Biochemist: The target is a bacterial DNA alkylation repair enzyme: MTARPTLTAHLIESITVLSVWTGTDSERIRRFTSEALCPRGVWAKHIAALKHDPELGLQILEPLRSDTSRYVQDSVANWINDASKTQPEWVGQFADRWLQESPTPETTRIVSRGLRSIRD

The starting minibinder is: PSKLELLLKAAEPLGDVFAAAAEEIAEAAKDGDDDDDDEEVAKKTQKLLDQFEDVVEELEKQAKKEKQ

Backbone model:
Amino acid sequence: MTARPTLTAHLIESITVLSVWTGTDSERIRRFTSEALCPRGVWAKHIAALKHDPELGLQILEPLRSDTSRYVQDSVANWINDASKTQPEWVGQFADRWLQESPTPETTRIVSRGLRSIRD
Amino acid sequence: PSKLELLLKAAEPLGDVFAAAAEEIAEAAKDGDDDDDDEEVAKKTQKLLDQFEDVVEELEKQAKKEKQ
């Protein structure tokens, strides 16, 4: 065990809950799910598991990658933009995959806005 | 059980994680941790806690409407 069981166990449960909440009808709740594990927030600074395994946060973003709400799209794009400042290669890879798998205007908007820091 | 009731039941462990994180941030600030952006993290943590509370209230209201 590389981390205290309380934080790690609750983190996995939290990711599971947030992933389920991405399916709600409320854009406010869906936006919350993308902000809860913001790379520059409490999770990324103080929870090494998220730093070492960024796929954990991506589980929450995958269901939102073509969200119809601009309110949610903006939050997902901000998440991507924050992550791109420290992990530009990883972010570029999953963003390219998103565009390939979900070629929608919504996904394009999210990726274009999210990659703004590393594209120029 | 309804989808809303399942979502509300799941909120308890999330609240525990947020409380634990807030305690760790407060402890780090008390001990003079040299992390220069602790204030920024504390602000984001408080904002997240406020938003979480709002989400739980919305889910509770929707669940009550379904029972009636």
């Amino acid at each position: 065990m590389t981390a205290r069981p309380t934080l790690t166990a609750h983190l996995i449960e939290s990711i599971t809950v947030l992933s389920v909440w991405t399916g709600t009808d409320s854009e406010r709740i869906r936006r919350f799910t993308s902000e809860a594990l913001c790379p520059r927030g409490v999770w990324a600074k103080h929870i090494a598991a998220l730093k070492h395994d960024p796929e954990l946060g991506l589980q929450i973003l995958e269901p939102l990658r073509s969200d119809t709400s601009r309110y949610v799209q903006d939050s997902v794009a901000n998440w991507i933009n924050d992550a791109s400042k420290t992990q530009p290669e990883w972010v570029g890879q999953f963003a390219d995959r998103w565009l390939q798998e979900s070629p929608t205007p919504e996904t394009t908007r999210i990726v274009s806005r999210g990659l703004r820091s590393i594209r120029d | 059980p309804s989808k809303l009731e399942l979502l509300l039941k799941a909120a308890e462990p999330l609240g525990d994680v947020f409380a634990a994180a807030a305690e760790e941030i407060a402890e780090a600030a008390k001990d003079g941790d040299d992390d220069d952006d602790d204030e920024e993290v504390a602000k984001k943590t408080q904002k997240l806690l406020d938003q979480f509370e709002d989400v739980v209230e919305e889910l509770e209201k929707q669940a009550k409407k379904e029972k009636q």

Every structure and binding outcome here comes from computation rather than measurement.

Trial 1 makes L7M and A21L in the binder's first helix and Q51D in its second. What happens?

Structural biologist: The starting design has no reliable placement, so the old contacts are unknown. Predicted affinity rises, and all three mutations stay. M7 meets target W21 and T24, L21 meets target V42, W43 and H46, and D51 lies against target F32. Added hydrophobic contact may anchor the binder, though no mutation is isolated.

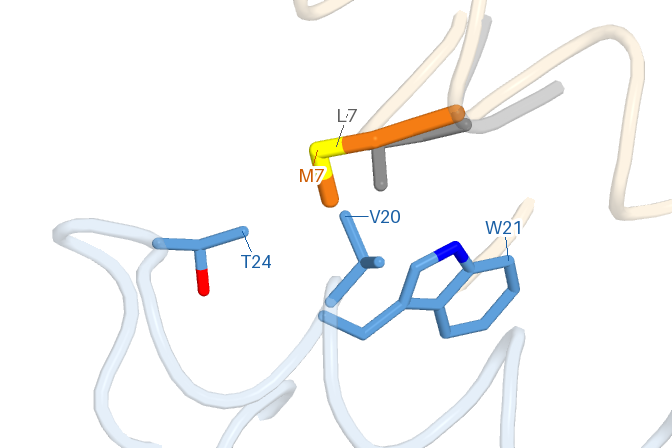
L7M near target V20, W21 and T24, with the old side chain gray, the new orange and target residues blue. In every panel, a dashed line is a polar contact in that particular model; the text follows the consensus of the predictions, so the two can differ.

Biochemist: Trial 2 tries M7R, E40D and F52V.

Structural biologist: M7 touches target W21 and T24, F52 touches target W21 and F32, and E40 has no steady partner. Predicted affinity falls sharply, and the placement becomes uncertain. Adding charge and removing a ring beside these aromatics could each be costly.

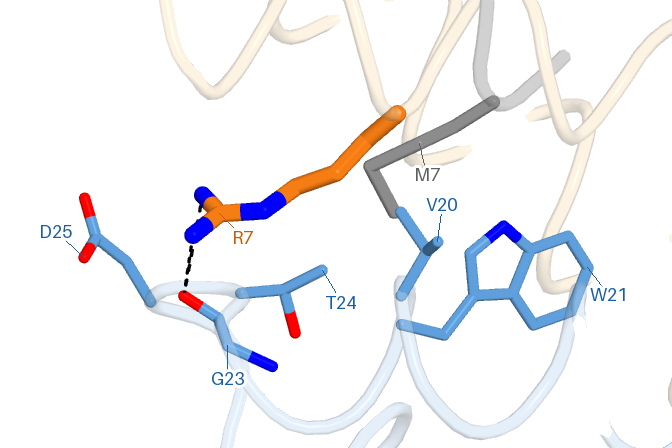
M7R near target V20, W21, G23, T24 and D25.

Biochemist: What about Q62M alone, in trial 3?

Structural biologist: Q62, late in the second helix, only grazes target S26. Predicted affinity rises, so M62 is kept. It rests against S26, perhaps covering that loop better, although binder F18 loses contact with target W43, and E58 with target I29.

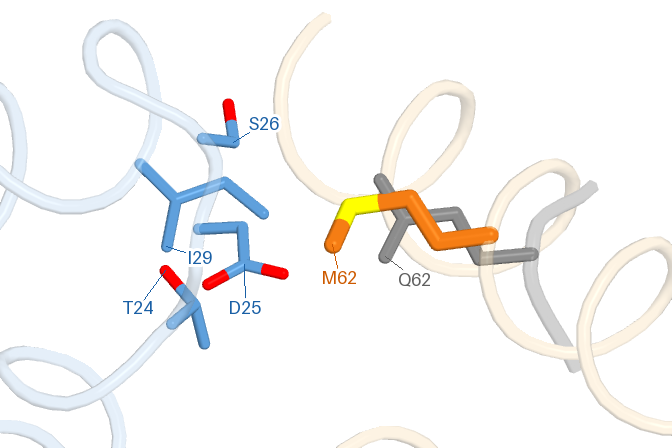
Q62M near target T24, D25, S26 and I29.

Biochemist: Trial 4 combines A11V, T45F and V55Y.

Structural biologist: A11 touches target W21, T45 touches target V42, and V55 nestles among target W21, R28, I29 and F32. There is a large fall in predicted affinity, with no dependable pose. All three side chains grow, which suggests crowding.

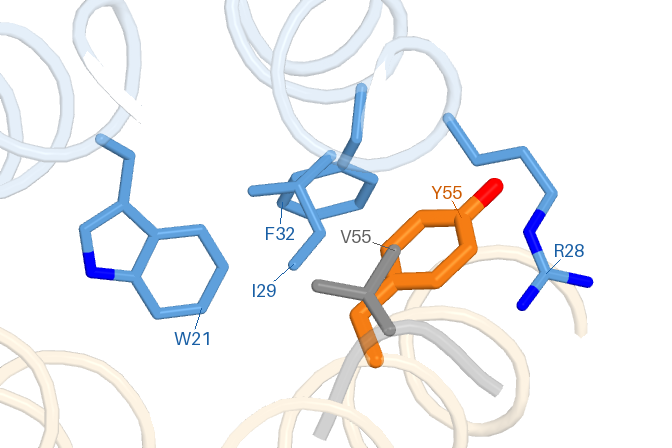
V55Y near target W21, R28, I29 and F32.

Biochemist: And I25S, D37E, D51I and E58D in trial 5?

Structural biologist: I25 contacts target V42 and H46, D51 contacts target F32, and D37 has no steady partner. E58 hydrogen-bonds to target S26 and lies along target R28, forming a salt bridge. Predicted affinity falls. I51 retains F32, but S25 loses its contacts and D58 keeps only the bridge. The shorter side chains may lack reach.

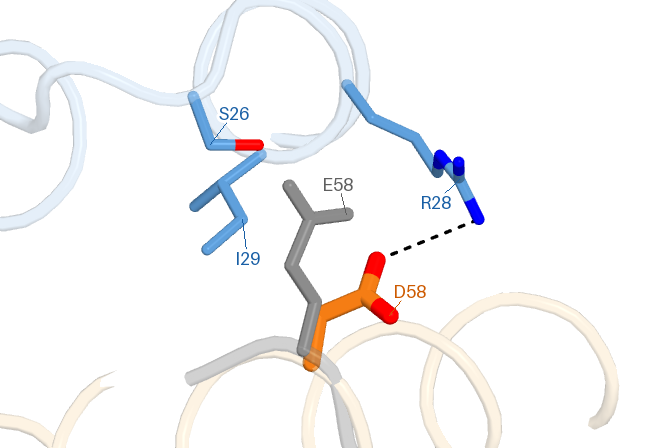
E58D near target S26, R28 and I29.

Biochemist: Trial 6 is L6R.

Structural biologist: L6 makes no lasting target contact. Predicted affinity holds about level, so L6 stays. R6 finds no partner either, and the salt bridge from binder D35 to target K45 disappears, apparently at little cost.

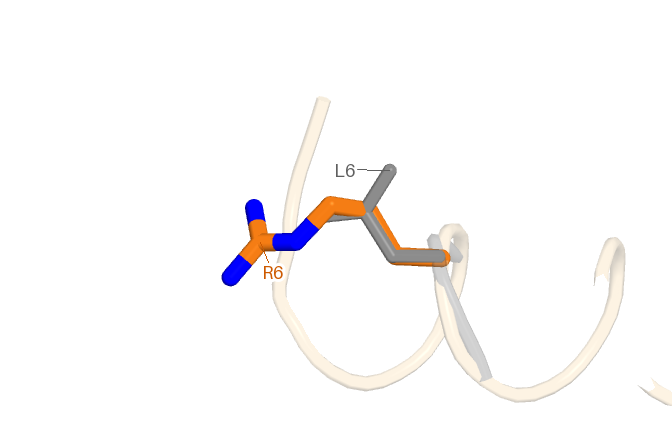
L6R, with no target residue close enough to draw.

Biochemist: How do A11G, V17P and E24G fare in trial 7?

Structural biologist: In the first helix, A11 touches target W21, V17 touches target H10 and W43, and E24 touches target L7. Predicted affinity falls steeply, leaving no trustworthy pose. Glycine loosens helices and proline breaks their backbone hydrogen bonding, so this helix probably suffers.

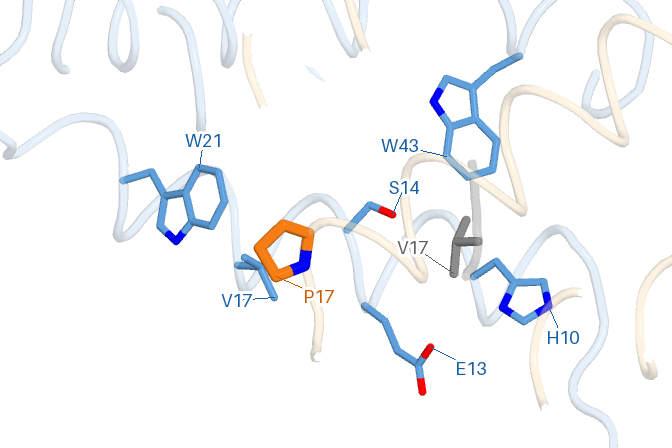
V17P laid onto the earlier design's pose, near target H10, E13, S14, V17, W21 and W43.

Biochemist: Trial 8 brings V17I, D35W and L59V.

Structural biologist: V17 lies against target H10 and W43, D35 pairs with target K45, and L59 contacts target W21 and I29. Down goes predicted affinity, by a lot. I17 trades W43 for target E13, W35 touches K45 without charge pairing, and V59 merely brushes I29. Losing hydrophobic cover at binder position 59 may outweigh contacts gained elsewhere.

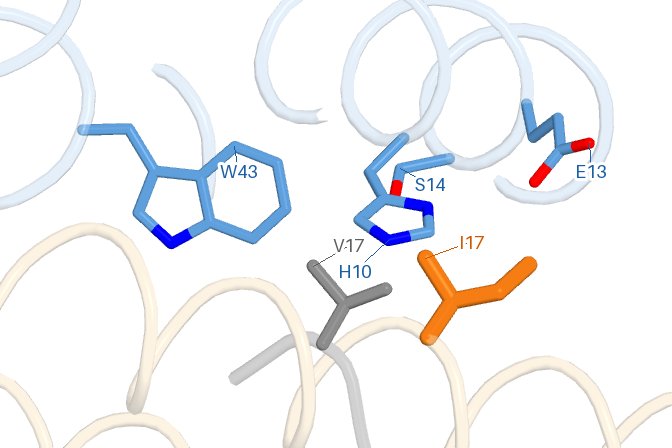
V17I near target H10, E13, S14 and W43.

Biochemist: What of F18Y, D33L and D51Y in trial 9?

Structural biologist: F18 and D51 touch target F32, while loop residue D33 grazes target K45. Predicted affinity falls. Y18 adds target W43, L33 has no steady partner, and Y51 contacts target R28 and F32, hydrogen-bonding to their backbone. However, binder E58 loses its bridge to R28 and M62 leaves target S26, which may offset those gains.

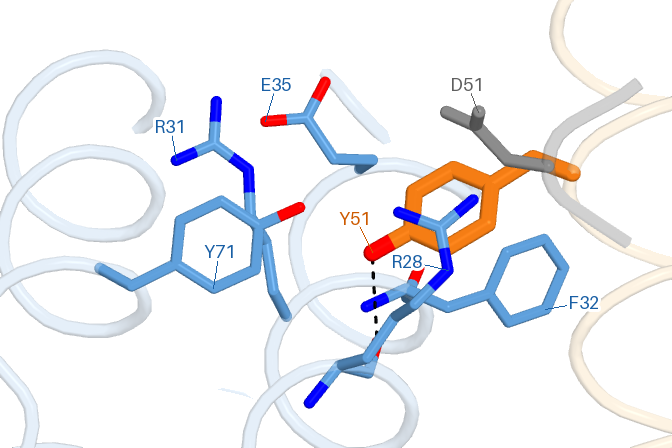
D51Y near target R28, R31, F32, E35 and Y71.

Biochemist: Trial 10 changes only D54G.

Structural biologist: D54 forms a salt bridge with target R28. Predicted affinity is essentially unchanged, and D54 remains. G54 hardly reaches R28, so the bridge looks dispensable, perhaps because binder E58 also pairs with that arginine.

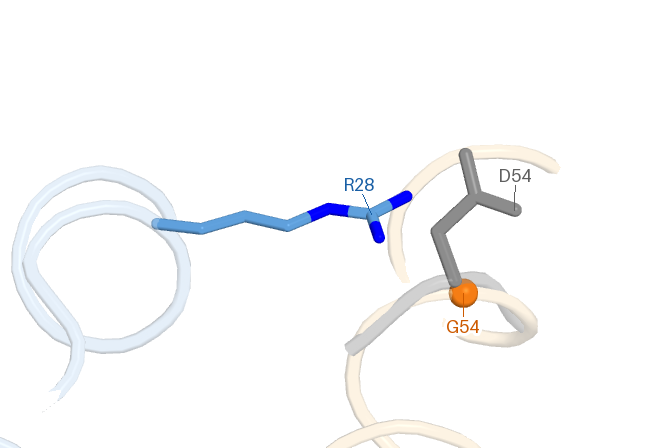
D54G near target R28.

Biochemist: Trial 11 pairs L21Y with F52V.

Structural biologist: L21 currently touches target W43, and F52 touches target W21 and F32. The result is a large fall in predicted affinity. Y21 reaches target V42, W43, H46 and I47 and hydrogen-bonds to the V42 backbone, but V52 only skims F32. Both variants carrying F52V fare badly, suggesting the ring matters, though neither isolates it.

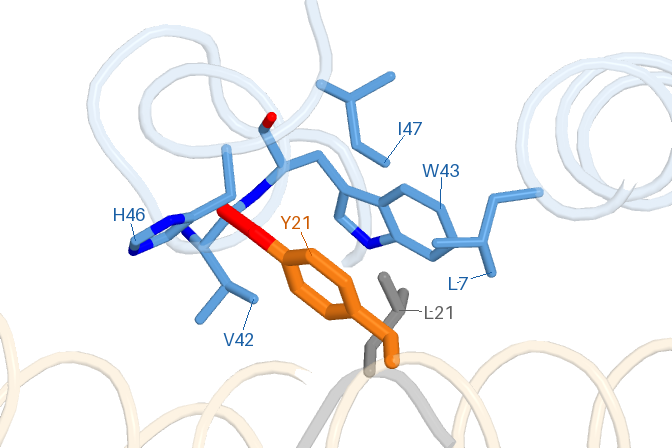
L21Y near target L7, V42, W43, H46 and I47.

Biochemist: And K3L with A10Q, in trial 12?

Structural biologist: K3 grazes target V20, and A10 touches target V17. Predicted affinity rises, making this the best design so far. L3 meets target G23 and T24, while Q10 keeps V17 and hydrogen-bonds to target W21. Either could help by extending the first helix's footprint.

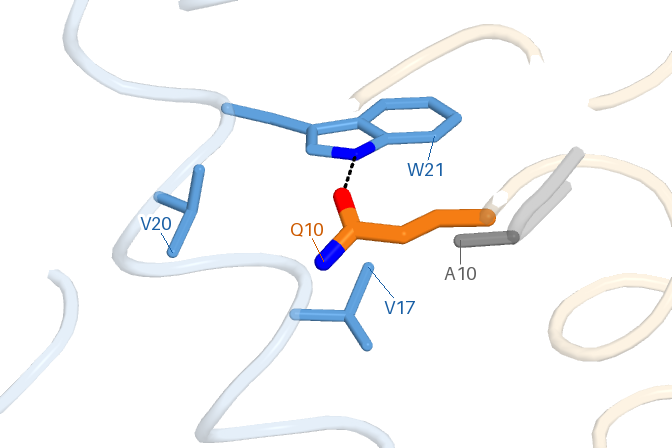
A10Q near target V17, V20 and W21.

Biochemist: Trial 13 introduces D54E and L59E.

Structural biologist: D54 pairs with target R28, and L59 now lightly touches target W21 and I29. Predicted affinity falls a long way, and the pose is no longer reliable. Since binder position 54 tolerates glycine, the likelier cause is E59 bringing charge to a hydrophobic patch.

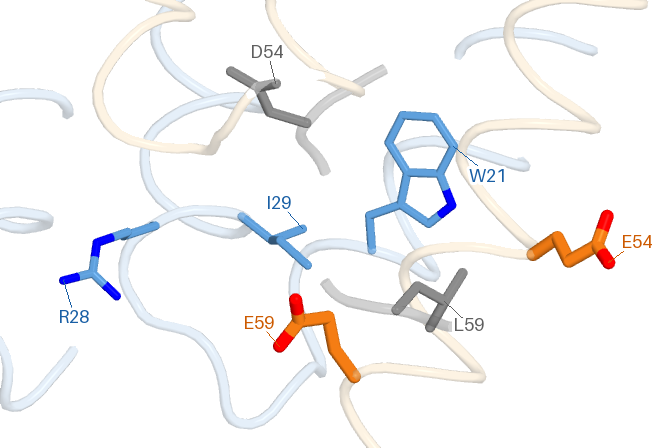
L59E and D54E near target W21, R28 and I29.

Biochemist: Trial 14 makes V17A, E24A and A63V.

Structural biologist: V17 touches target H10, E24 touches target L7 and pairs with target R4, and A63 has no steady partner. Predicted affinity rises, and all three carry forward. The alanines keep H10 and L7, the bridge goes, and V63 stays unengaged. The contacts explain little, though alanine's preference for helices may help.

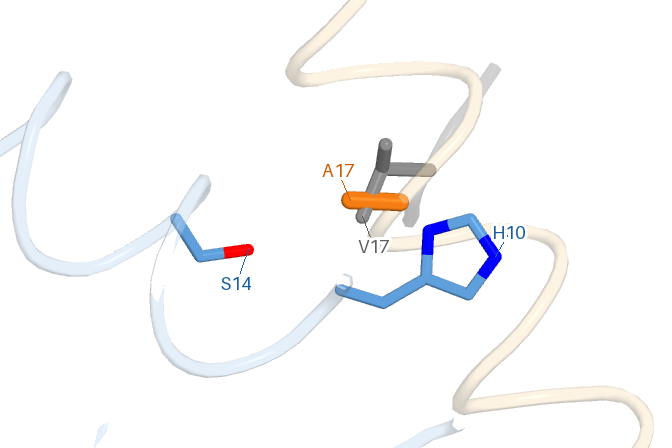
V17A near target H10 and S14.

Biochemist: What about P13I, G15R, D37E and K44M in trial 15?

Structural biologist: P13 grazes target E13, D37 target K45, and K44 target R40 and V42, while G15 has no steady partner. Up goes predicted affinity, and all four are kept. I13 contacts target E13 and V17, and M44 contacts target G41, V42 and K45; R15 and E37 make no lasting contact. Replacing proline and glycine may steady the helix, while methionine removes a positive charge near basic target residues.

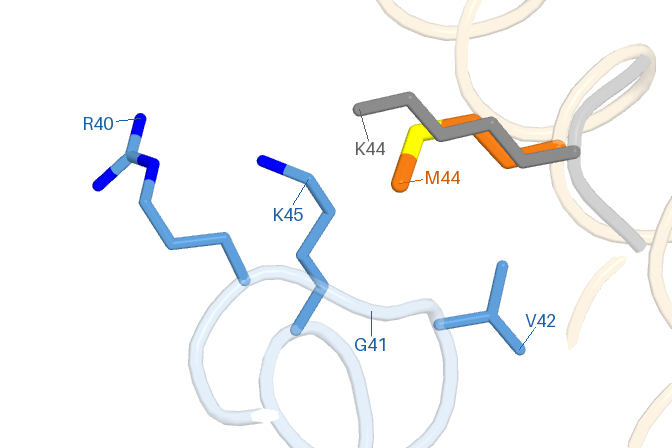
K44M near target R40, G41, V42 and K45.

Biochemist: Trial 16 is Q10W.

Structural biologist: Q10 touches target V17 and hydrogen-bonds to target W21. Predicted affinity barely moves, so Q10 stays. W10 contacts target V17 and V20, while the backbone of binder M7 now hydrogen-bonds to W21, possibly compensating.

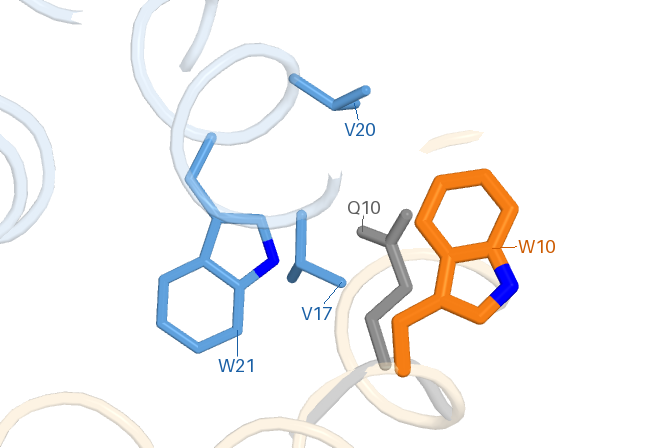
Q10W near target V17, V20 and W21.

Biochemist: Which design is best overall?

Structural biologist: The one from trial 15, with a confidently modelled interface and predicted affinity far above the start: PSLLELMLKQAEILRDAFAALAEAIAEAAKDGDDDDEDEEVAKMTQKLLDDFEDVVEELEKMVKKEKQ

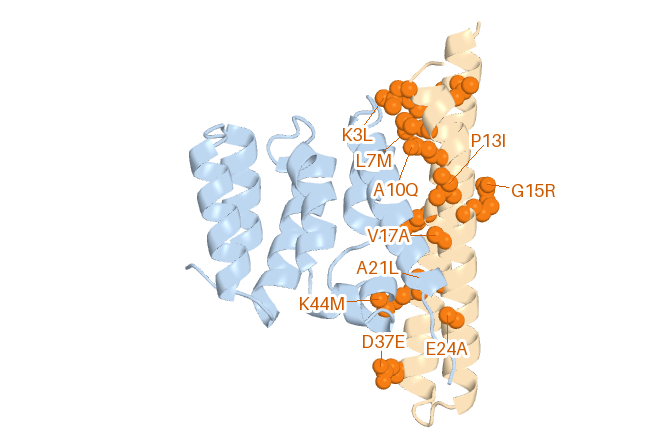
The final complex, with the target pale blue, the binder pale orange and side chains that differ from the start as orange spheres.

Biochemist: What does this target want from a binder?

Structural biologist: The predictions favor two intact helices presenting mostly hydrophobic side chains to target W21, F32 and W43. Binder M7, A11, L14, V55 and L59 surround W21; F18, L48 and F52 cover F32; and A17 and L21 meet W43. At the edges, they favor nonpolar I13, I25, M44 and M62, plus E58, long enough to reach both target S26 and R28. Binder position 10 accepts glutamine or tryptophan, and the salt bridges from D35 and D54 appear optional.

Most warnings come from combined mutations, so they are tentative. On the binder, the predictions disfavor charge at 7 and 59, extra bulk at 11, 45 and 55, smaller side chains at 25, 52, 58 and 59, and proline or glycine within the first helix.